# How a Nanobody Meets the Surface of YfkN

The surface at issue is built mostly from loops, flanked by a short stretch of strand and the exposed faces of helices. It mixes charged, polar and greasy patches, so a binder has to satisfy several kinds of chemistry at once. It belongs to YfkN, a trifunctional nucleotide phosphoesterase protein from *Photobacterium damselae*, and the binder covering it is a nanobody. Structures and outcomes alike are computed, not measured: a model generated each interface, and the effect on binding was predicted by scoring it.

Target sequence: MGLDGMALGNHEFDLSNKKLNQFINSVNFPILAANVDVSQDLDLKDQKNLHPFRVFAFDGNKKTVVTDLNHLPKDKNLVAVFGLALDDMPNIAPHTGKVKFDNMVKSAQATVDYLQSKGVDNIIALTHIGNSVDLNLASKVNGIDLIVGGH

Starting nanobody: QVQLVESGGGLVQAGGSLRLSCAASERISDFKTMGWFRQAPGKEREFVAAIRLNGDSTDYADSVKGRFTISRDNNKNTISLQMNSLKPEDTAVYYCAASPFPITFEDEEYFDHWGQGTQVTVSS

This is the structural model for those sequences.
């Protein structure tokens, strides 16, 4: 995949939020989670590499990150990638701390609607969860072109 | 469909204080973050402060830390910005903004609703 990004799965919460914060700091790609609120968690609240989505522009073999959605590059193929975590994460993972997980369907639809309003129509959801959650997401959210699930 | 309306701007002497308010026309239950941005004449719009509506945690631009305080009125669809120790460089149009994302960064690209702005002028 030429699309850099990782969604949060339950195994990312296996140890501690301090360890998760160290991991996120160590990677050279964004952690994508449109529905994860770390603001109340002392270990994660200042995390700078946690984003709702990323938009990429492709010009032949070249990929660049688009950071100004009001000024989209002309004549390039635009693809948005957004991430989702399971909204039931506190019940299935041992160490979520004070991280809050918003409803997946509502968050996905809000993310798609926003991206489409900016003129980005090629939209990929990254999930790190099982097939049944991915199928439910696909059935209830309009405008996702691809769901990339699993590990 | 949700409208954000700012109020409380005006003229103030350096060292003074102002309190801005931002009222939402409907319930803000679908927003995860609200905040303030500002734009001085001839400059790019810049982040000032944000509050996450789940738990009321706050973020501030370095230039305003210790001087400005963002807060939410839980009984009203309103956020406020208390601005103390104002400086001439705080002169700008201040915009209220809202986002459907629980943002840890101050990037304006994640805010999808904006007010029309209120002028703050700080005289020396």
């Amino acid at each position: 995949m030429g699309l850099d990004g990782m969604a949060l799965g339950n195994h990312e919460f296996d140890l501690s939020n301090k360890k998760l914060n160290q991991f996120i700091n160590s990677v050279n790609f964004p952690i994508l989670a449109a529905n994860v609120d770390v603001s109340q968690d002392l270990d994660l609240k200042d995390q700078k590499n946690l984003h709702p989505f990323r938009v990429f522009a492709f010009d032949g073999n070249k990929k660049t990150v688009v950071t100004d959605l009001n000024h989209l590059p002309k004549d390039k193929n635009l693809v948005a990638v957004f991430g989702l975590a399971l909204d039931d994460m506190p019940n299935i993972a041992p160490h979520t701390g004070k991280v809050k997980f918003d409803n997946m369907v509502k968050s996905a639809q809000a993310t798609v609607d926003y991206l489409q309003s900016k003129g980005v129509d090629n939209i990929i959801a990254l999930t790190h969860i099982g097939n049944s959650v991915d199928l439910n997401l696909a059935s209830k959210v309009n405008g996702i072109d691809l769901i990339v699930g699993g590990h | 469909q949700v409208q954000l309306v700012e109020s409380g701007g005006g003229l103030v002497q350096a060292g003074g204080s102002l309190r801005l308010s931002c009222a939402a026309s409907e319930r803000i239950s679908d927003f995860k973050t609200m905040g303030w941005f500002r734009q001085a004449p001839g400059k790019e719009r810049e982040f000032v402060a944000a509050i996450r509506l789940n738990g009321d945690s706050t973020d501030y631009a370095d230039s305003v830390k210790g001087r400005f305080t963002i807060s939410r009125d839980n009984n009203k669809n309103t956020i406020s910005l208390q601005m103390n120790s104002l400086k001439p460089e705080d002169t700008a149009v201040y915009y209220c903004a809202a986002s459907p994302f629980p943002i840890t960064f101050e990037d304006e690209e994640y805010f999808d609703h904006w007010g029309q702005g209120t002028q703050v002028t700080v005289s020396s």

Residues are numbered sequentially along each chain, not by an antibody scheme. In the starting design, most of the contact came from the binder's CDR3. Its Phe101 lay against target residues Ala34, Pro52, Phe53, Thr111 and Tyr114, while Tyr110 covered Pro52 and Phe53. Pro102 met Val36 and Asp37, Phe105 met Lys48 and His51, and Asp112 sat against Tyr114. From CDR2, Arg52 touched Ser39, and Asn54 reached Gln40 and Lys100.

## The Asp37 Loop and the CDR2 Edge

The first substitution, P102L, exchanged a CDR3 proline for leucine. The thing to know about P102L is that it was predicted to weaken the interaction with the target. Pro102 had rested on the target's Val36 and Asp37; the model could not place Leu102 reliably. Leucine is more flexible than proline, which may have made a settled contact harder to hold. The starting design remained the best design so far.

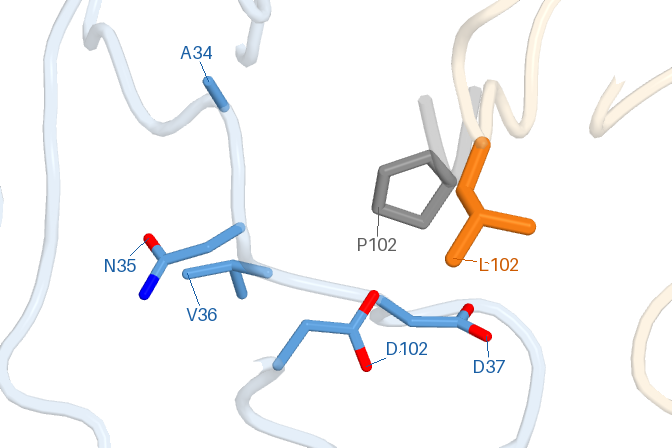
P102L, with the old side chain in gray, the new one in orange and target residues including Val36 and Asp37 in blue. Dashes in these pictures mark polar contacts in a single prediction; some don't hold up in repeat predictions, and the text doesn't count them.

The next design paired two CDR2 substitutions, G55S/S57V. The interaction between the target and the G55S/S57V variant was predicted to benefit. Gly55 and Ser57 had made only marginal contact with the target; Ser55 now lay against Gln40, and Val57 against Ser39 and Gln40. The larger side chains probably covered this edge better, although hydrogen bonds from Asn54 and Tyr110 were lost. The two changes were not separated, so they share the credit. Both were carried forward.

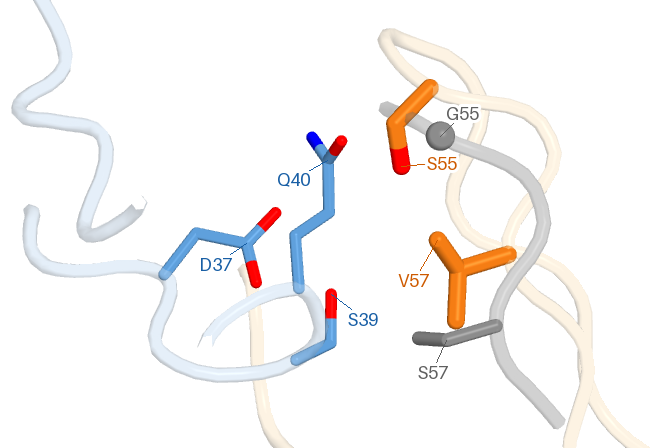
G55S/S57V in CDR2, near target residues Ser39 and Gln40.

R52H/F105W then changed one residue in CDR2 and one in CDR3. Following R52H/F105W, the complex with the target was predicted to be about equally stable. His52 settled on the target's Ser39, which Arg52 had only grazed. Trp105 kept Phe105's contact with Lys48 but gave up those with Gln47 and Leu50. Gains and losses may have offset each other, and neither substitution was kept.

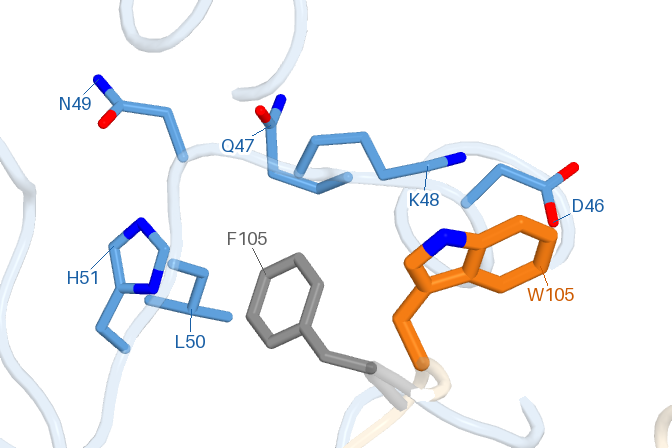
F105W in CDR3, near target residues Gln47, Lys48 and Leu50.

## Lys48 and the Asp37 Loop

T104R put a long, positively charged side chain in CDR3 where a short polar one had been. Once the T104R variant was adopted, the binder was predicted to bind the target more tightly. Thr104 had hardly met the target's Gln47, whereas Arg104 lay along Lys48. Greater reach is a plausible advantage, but both residues are positively charged, so this contact does not fully explain the gain. Arg104 joined Ser55 and Val57 in the best design so far.

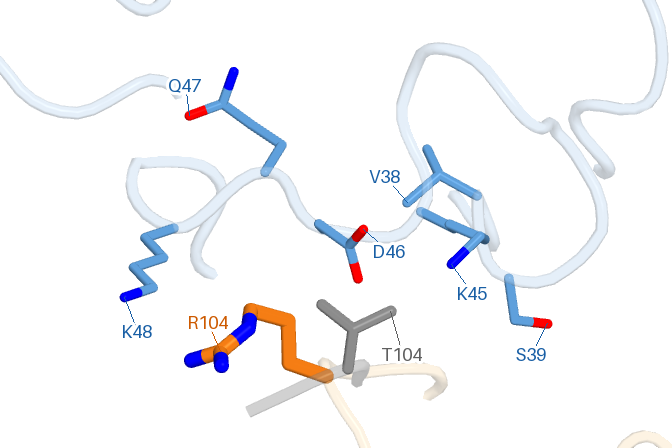
T104R in CDR3, near target residues Asp46, Gln47 and Lys48.

P102L was tried again, now in this changed background. The thing to know about P102L here is that it was predicted to leave the interaction with the target much as it was. Pro102 had touched only Asp37; Leu102 spread over Asn35, Val36, Asp37 and Asp102. Those extra contacts brought no predicted gain, and the contacts do not show why. Proline stayed.

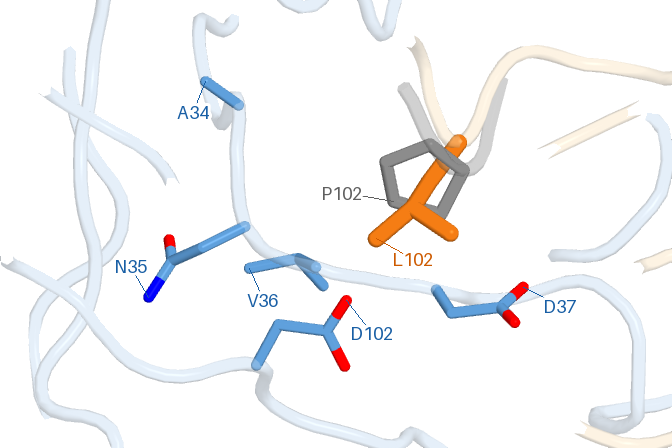
P102L in the background carrying Arg104, near target residues Asn35, Val36, Asp37 and Asp102.

## The Middle of CDR3 and Tyr114

F101M/Y110W altered two aromatic residues of CDR3 together. The interaction between the target and the F101M/Y110W variant was predicted to suffer badly. Phe101 had covered Pro52, Phe53, Thr111 and Tyr114, and Tyr110 had added hydrogen bonds to His51 and Arg54. Neither replacement could be placed with confidence. Tryptophan lacks tyrosine's hydroxyl group, which may have cost some of that bonding, but the pair cannot be untangled. Both original residues were retained.

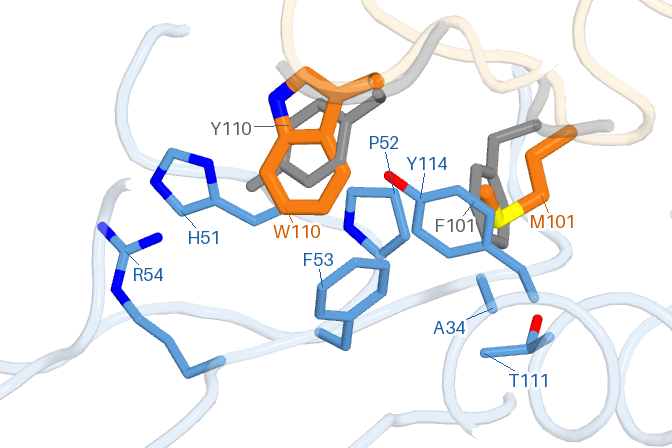
F101M/Y110W in CDR3, near target residues His51, Pro52, Phe53 and Arg54.

P102W placed the bulkiest natural side chain at position 102. Following P102W, the complex with the target was predicted to be far less stable. This happened even though Trp102 touched Val36, Asp37 and Asp102 and formed a hydrogen bond with Asp102, where Pro102 had met Asp37 alone. Its bulk may have been hard to accommodate; elsewhere, Phe105 lost its contact with Ser39. Pro102 was kept.

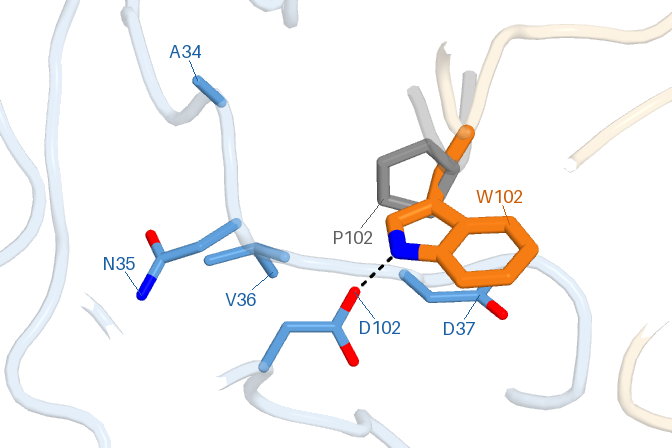
P102W in CDR3, near target residues Val36, Asp37 and Asp102.

D112L replaced an acidic CDR3 residue with a greasy one. Once the D112L variant was adopted, the binder was predicted to bind the target more tightly. Asp112 and Leu112 both lay against the target's Tyr114, so the contact survived while its character changed. An uncharged side chain probably suits the tyrosine ring better than a negative one. Leu112 was carried forward.

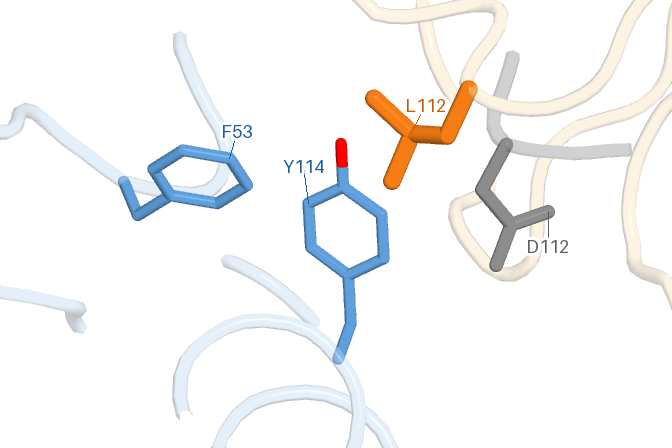
D112L in CDR3, near target residue Tyr114.

## Lys48, Pro52 and the Neighboring Helix

R104E reversed the charge at position 104. The thing to know about R104E is that it was predicted to weaken the interaction with the target. On paper it looked attractive, since Glu104 formed a salt bridge with the target's Lys48. Yet Arg104's contact with Asp46 disappeared, as did the salt bridge between the binder's Glu109 and the target's Arg54. A negative side chain is poorly matched to Asp46, which may be part of the cost. Arg104 remained.

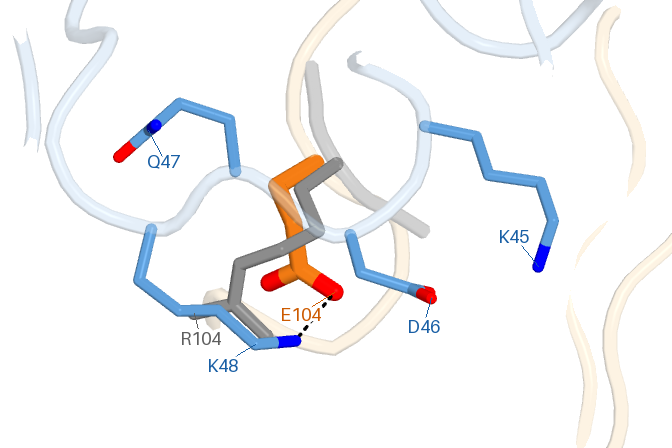
R104E in CDR3, near target residues Asp46 and Lys48.

P102L/I103V changed two adjacent CDR3 residues. The interaction between the target and the P102L/I103V variant was predicted to suffer badly. Locally little seemed wrong: Leu102 kept all of Pro102's contacts and added Asp102, and Val103 still touched Pro52 as Ile103 had. The losses lay elsewhere, where Phe101 left Ala34, Arg104 left Asp46 and Glu109 left Thr67. The contacts do not say which substitution was responsible, and neither was kept.

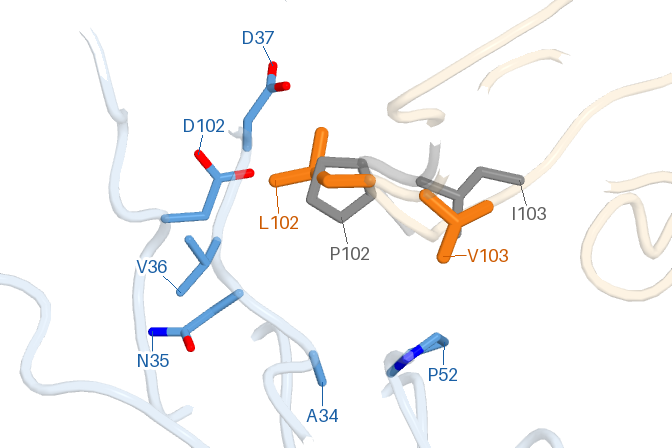
P102L/I103V in CDR3, near target residues Val36, Asp37, Pro52 and Asp102.

F101L/L112Q exchanged an aromatic residue for a smaller greasy one and the recent leucine for a polar residue. Following F101L/L112Q, the complex with the target was predicted to be more stable. Phe101 had spread over Ala34, Pro52, Phe53 and Thr111; Leu101 touched only Ala34 and Ser107. Gln112 stayed on Tyr114, and Pro100 gained a contact with Ala110. Leucine's smaller size may have let the loop sit closer to the helix, but the gain belongs to the pair. Both substitutions entered the best design so far.

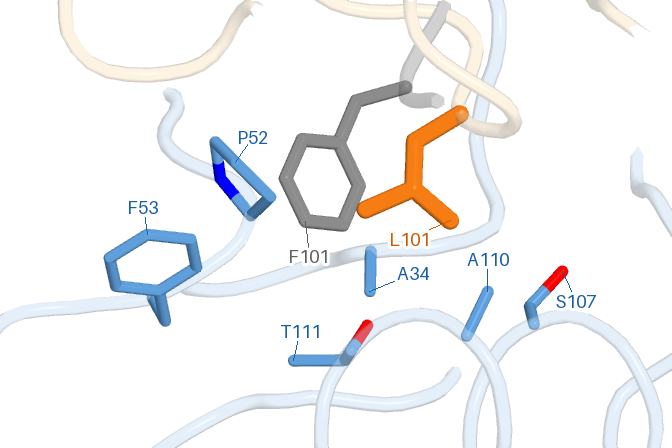
F101L in CDR3, near target residues Ala34, Pro52, Phe53 and Ser107.

## The Phe53 Strand and the Ala34 Loop

Y110R replaced tyrosine with a long, charged residue. Once the Y110R variant was adopted, the binder was predicted to bind the target far more loosely. Tyr110 had lain across His51, Pro52 and Phe53, with hydrogen bonds to His51, Arg54 and the backbone of Phe53. Arg110 kept only the contact with Phe53. Arginine has neither the aromatic ring nor the hydroxyl group, a likely reason for the loss. Tyr110 stayed.

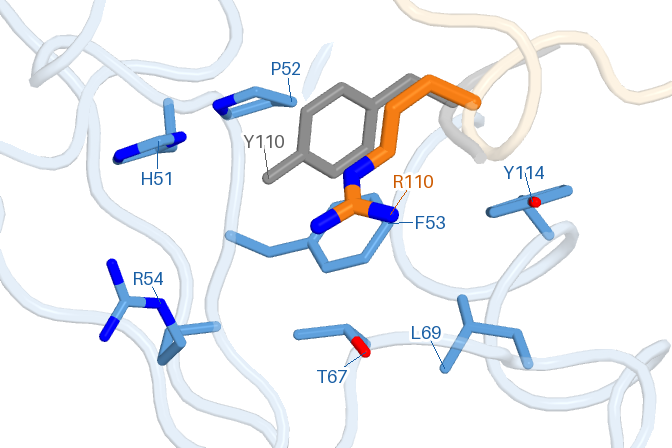
Y110R in CDR3, near target residues His51, Pro52, Phe53 and Arg54.

L101N swapped the newly introduced leucine for a polar residue. The thing to know about L101N is that it was predicted to weaken the interaction with the target. Asn101 made hydrogen bonds to Thr111 and the backbone of Ala34 and touched Pro52, but the greasy contact with Ala34 and the one with Ser107 were gone. Burying a polar side chain carries a cost that the new bonds may not have repaid. Leu101 was retained.

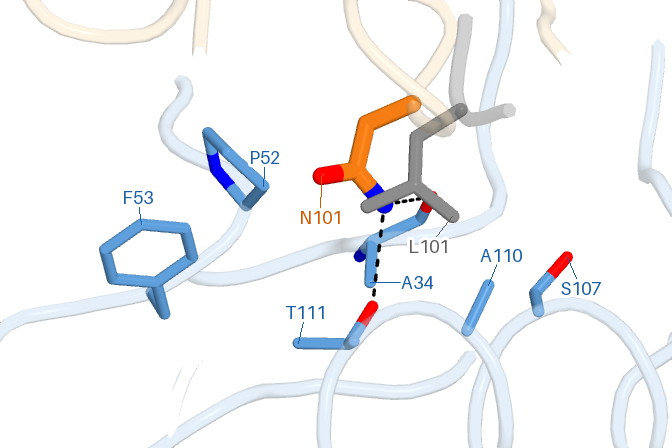
L101N in CDR3, near target residues Ala34, Pro52, Ser107 and Thr111.

## Lys48, Asp37 and CDR2 Revisited

R104S shortened the side chain at position 104. The interaction between the target and the R104S variant was predicted to suffer. Arg104 had lain against Lys48 despite their like charges; Ser104 had no lasting contact with the target. Serine is probably too short to reach. A new salt bridge between the binder's Glu106 and Lys48 did not make up the difference, and Arg104 was kept.

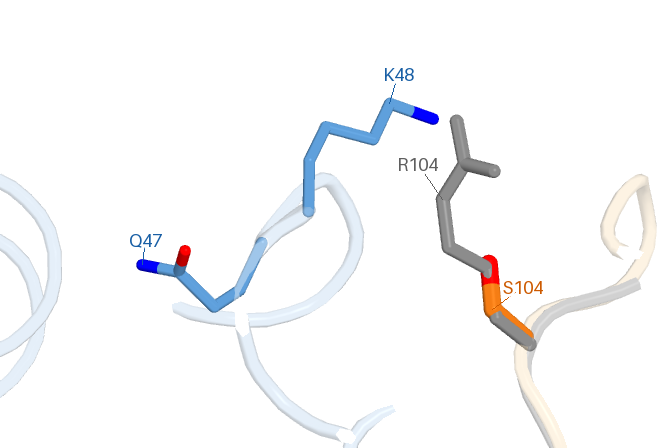
R104S in CDR3, near target residues Gln47 and Lys48.

R52E/R104N removed two positive charges and introduced a negative one. Following R52E/R104N, the complex with the target was predicted to be far less stable. Arg52 had formed a salt bridge with the target's Asp37, and Arg104 had covered Lys48; neither new side chain had a dependable position. Glu52 would be expected to repel Asp37, though the share owed to each substitution is unknown. Both arginines remained.

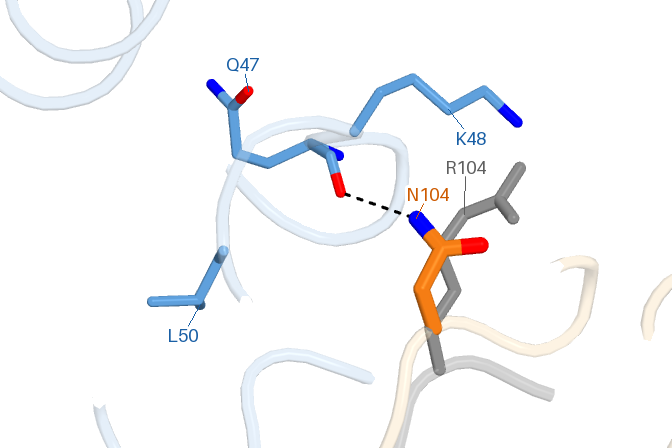
R104N in CDR3, near target residues Gln47, Lys48 and Leu50.

P102V offered a compact, greasy side chain without proline's ring. Once the P102V variant was adopted, the binder was predicted to bind the target far more loosely. Val102 held on to Asp37 but lost Asn35 and Val36. Glu109's salt bridge with Arg54 and Tyr110's hydrogen bond to His51 also vanished. Valine lacks the ring that stiffens proline, which may have unsettled the loop. Pro102 stayed.

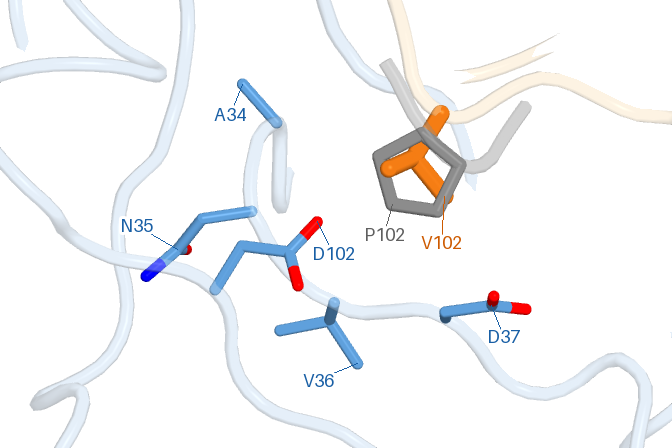
P102V in CDR3, near target residues Asn35, Val36 and Asp37.

V57P put a rigid residue in CDR2. The thing to know about V57P is that it was predicted to weaken the interaction with the target. Val57 had touched Ser39 and Gln40; Pro57 kept only Gln40. Ser55 gained a hydrogen bond to Gln40, which evidently did not compensate. The lost cover over Ser39 is a plausible cause, and Val57 was retained.

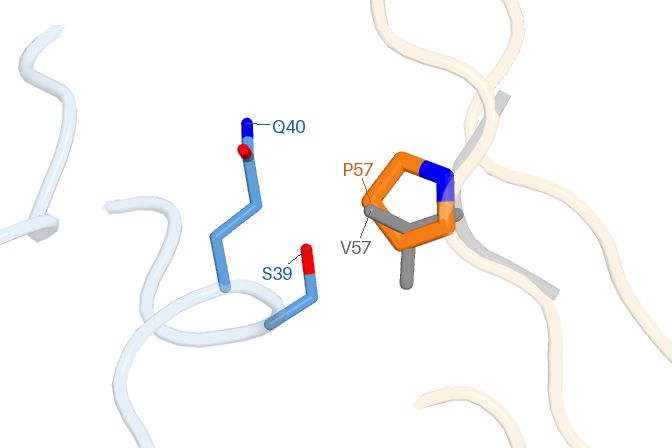
V57P in CDR2, near target residues Ser39 and Gln40.

## The Best Design Overall

The best design overall was therefore the F101L/L112Q variant. Relative to the start it carried G55S/S57V/F101L/T104R/D112Q, and its predicted binding was far better.

Final nanobody: QVQLVESGGGLVQAGGSLRLSCAASERISDFKTMGWFRQAPGKEREFVAAIRLNSDVTDYADSVKGRFTISRDNNKNTISLQMNSLKPEDTAVYYCAASPLPIRFEDEEYFQHWGQGTQVTVSS

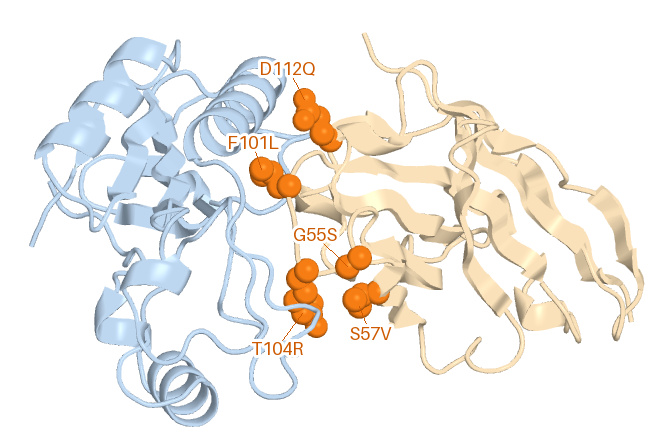
The whole final complex, with the target in pale blue, the binder in pale orange and the side chains that differ from the start shown as orange spheres.

## What This Surface Wants from a Binder

The predictions favor a CDR3 that keeps Tyr110, whose ring and hydrogen bonds span His51 to Arg54. Arginine there was strongly disfavored, and tryptophan fared badly alongside a second change. Position 102 wants proline: leucine never helped, and valine and tryptophan were much worse, even when contacts increased.

Position 101 appears to suit leucine beside Ala34 and Ser107, although its gain was shared with L112Q; asparagine was disfavored. Facing Tyr114, position 112 favors an uncharged side chain, with leucine better than aspartate and glutamine acceptable in combination.

Arginine is favored at position 104 over threonine, glutamate and serine, for reasons the contacts only partly reveal. Arg52 complements Asp37 in the final model, and an acidic residue there is best avoided, though its effect was never isolated. On the CDR2 edge, Val57 is preferred to proline, while the benefit of Ser55 remains tied to that of Val57.

The broader lesson is that adding a contact, or even a salt bridge, is not enough if the rest of the interface pays for it.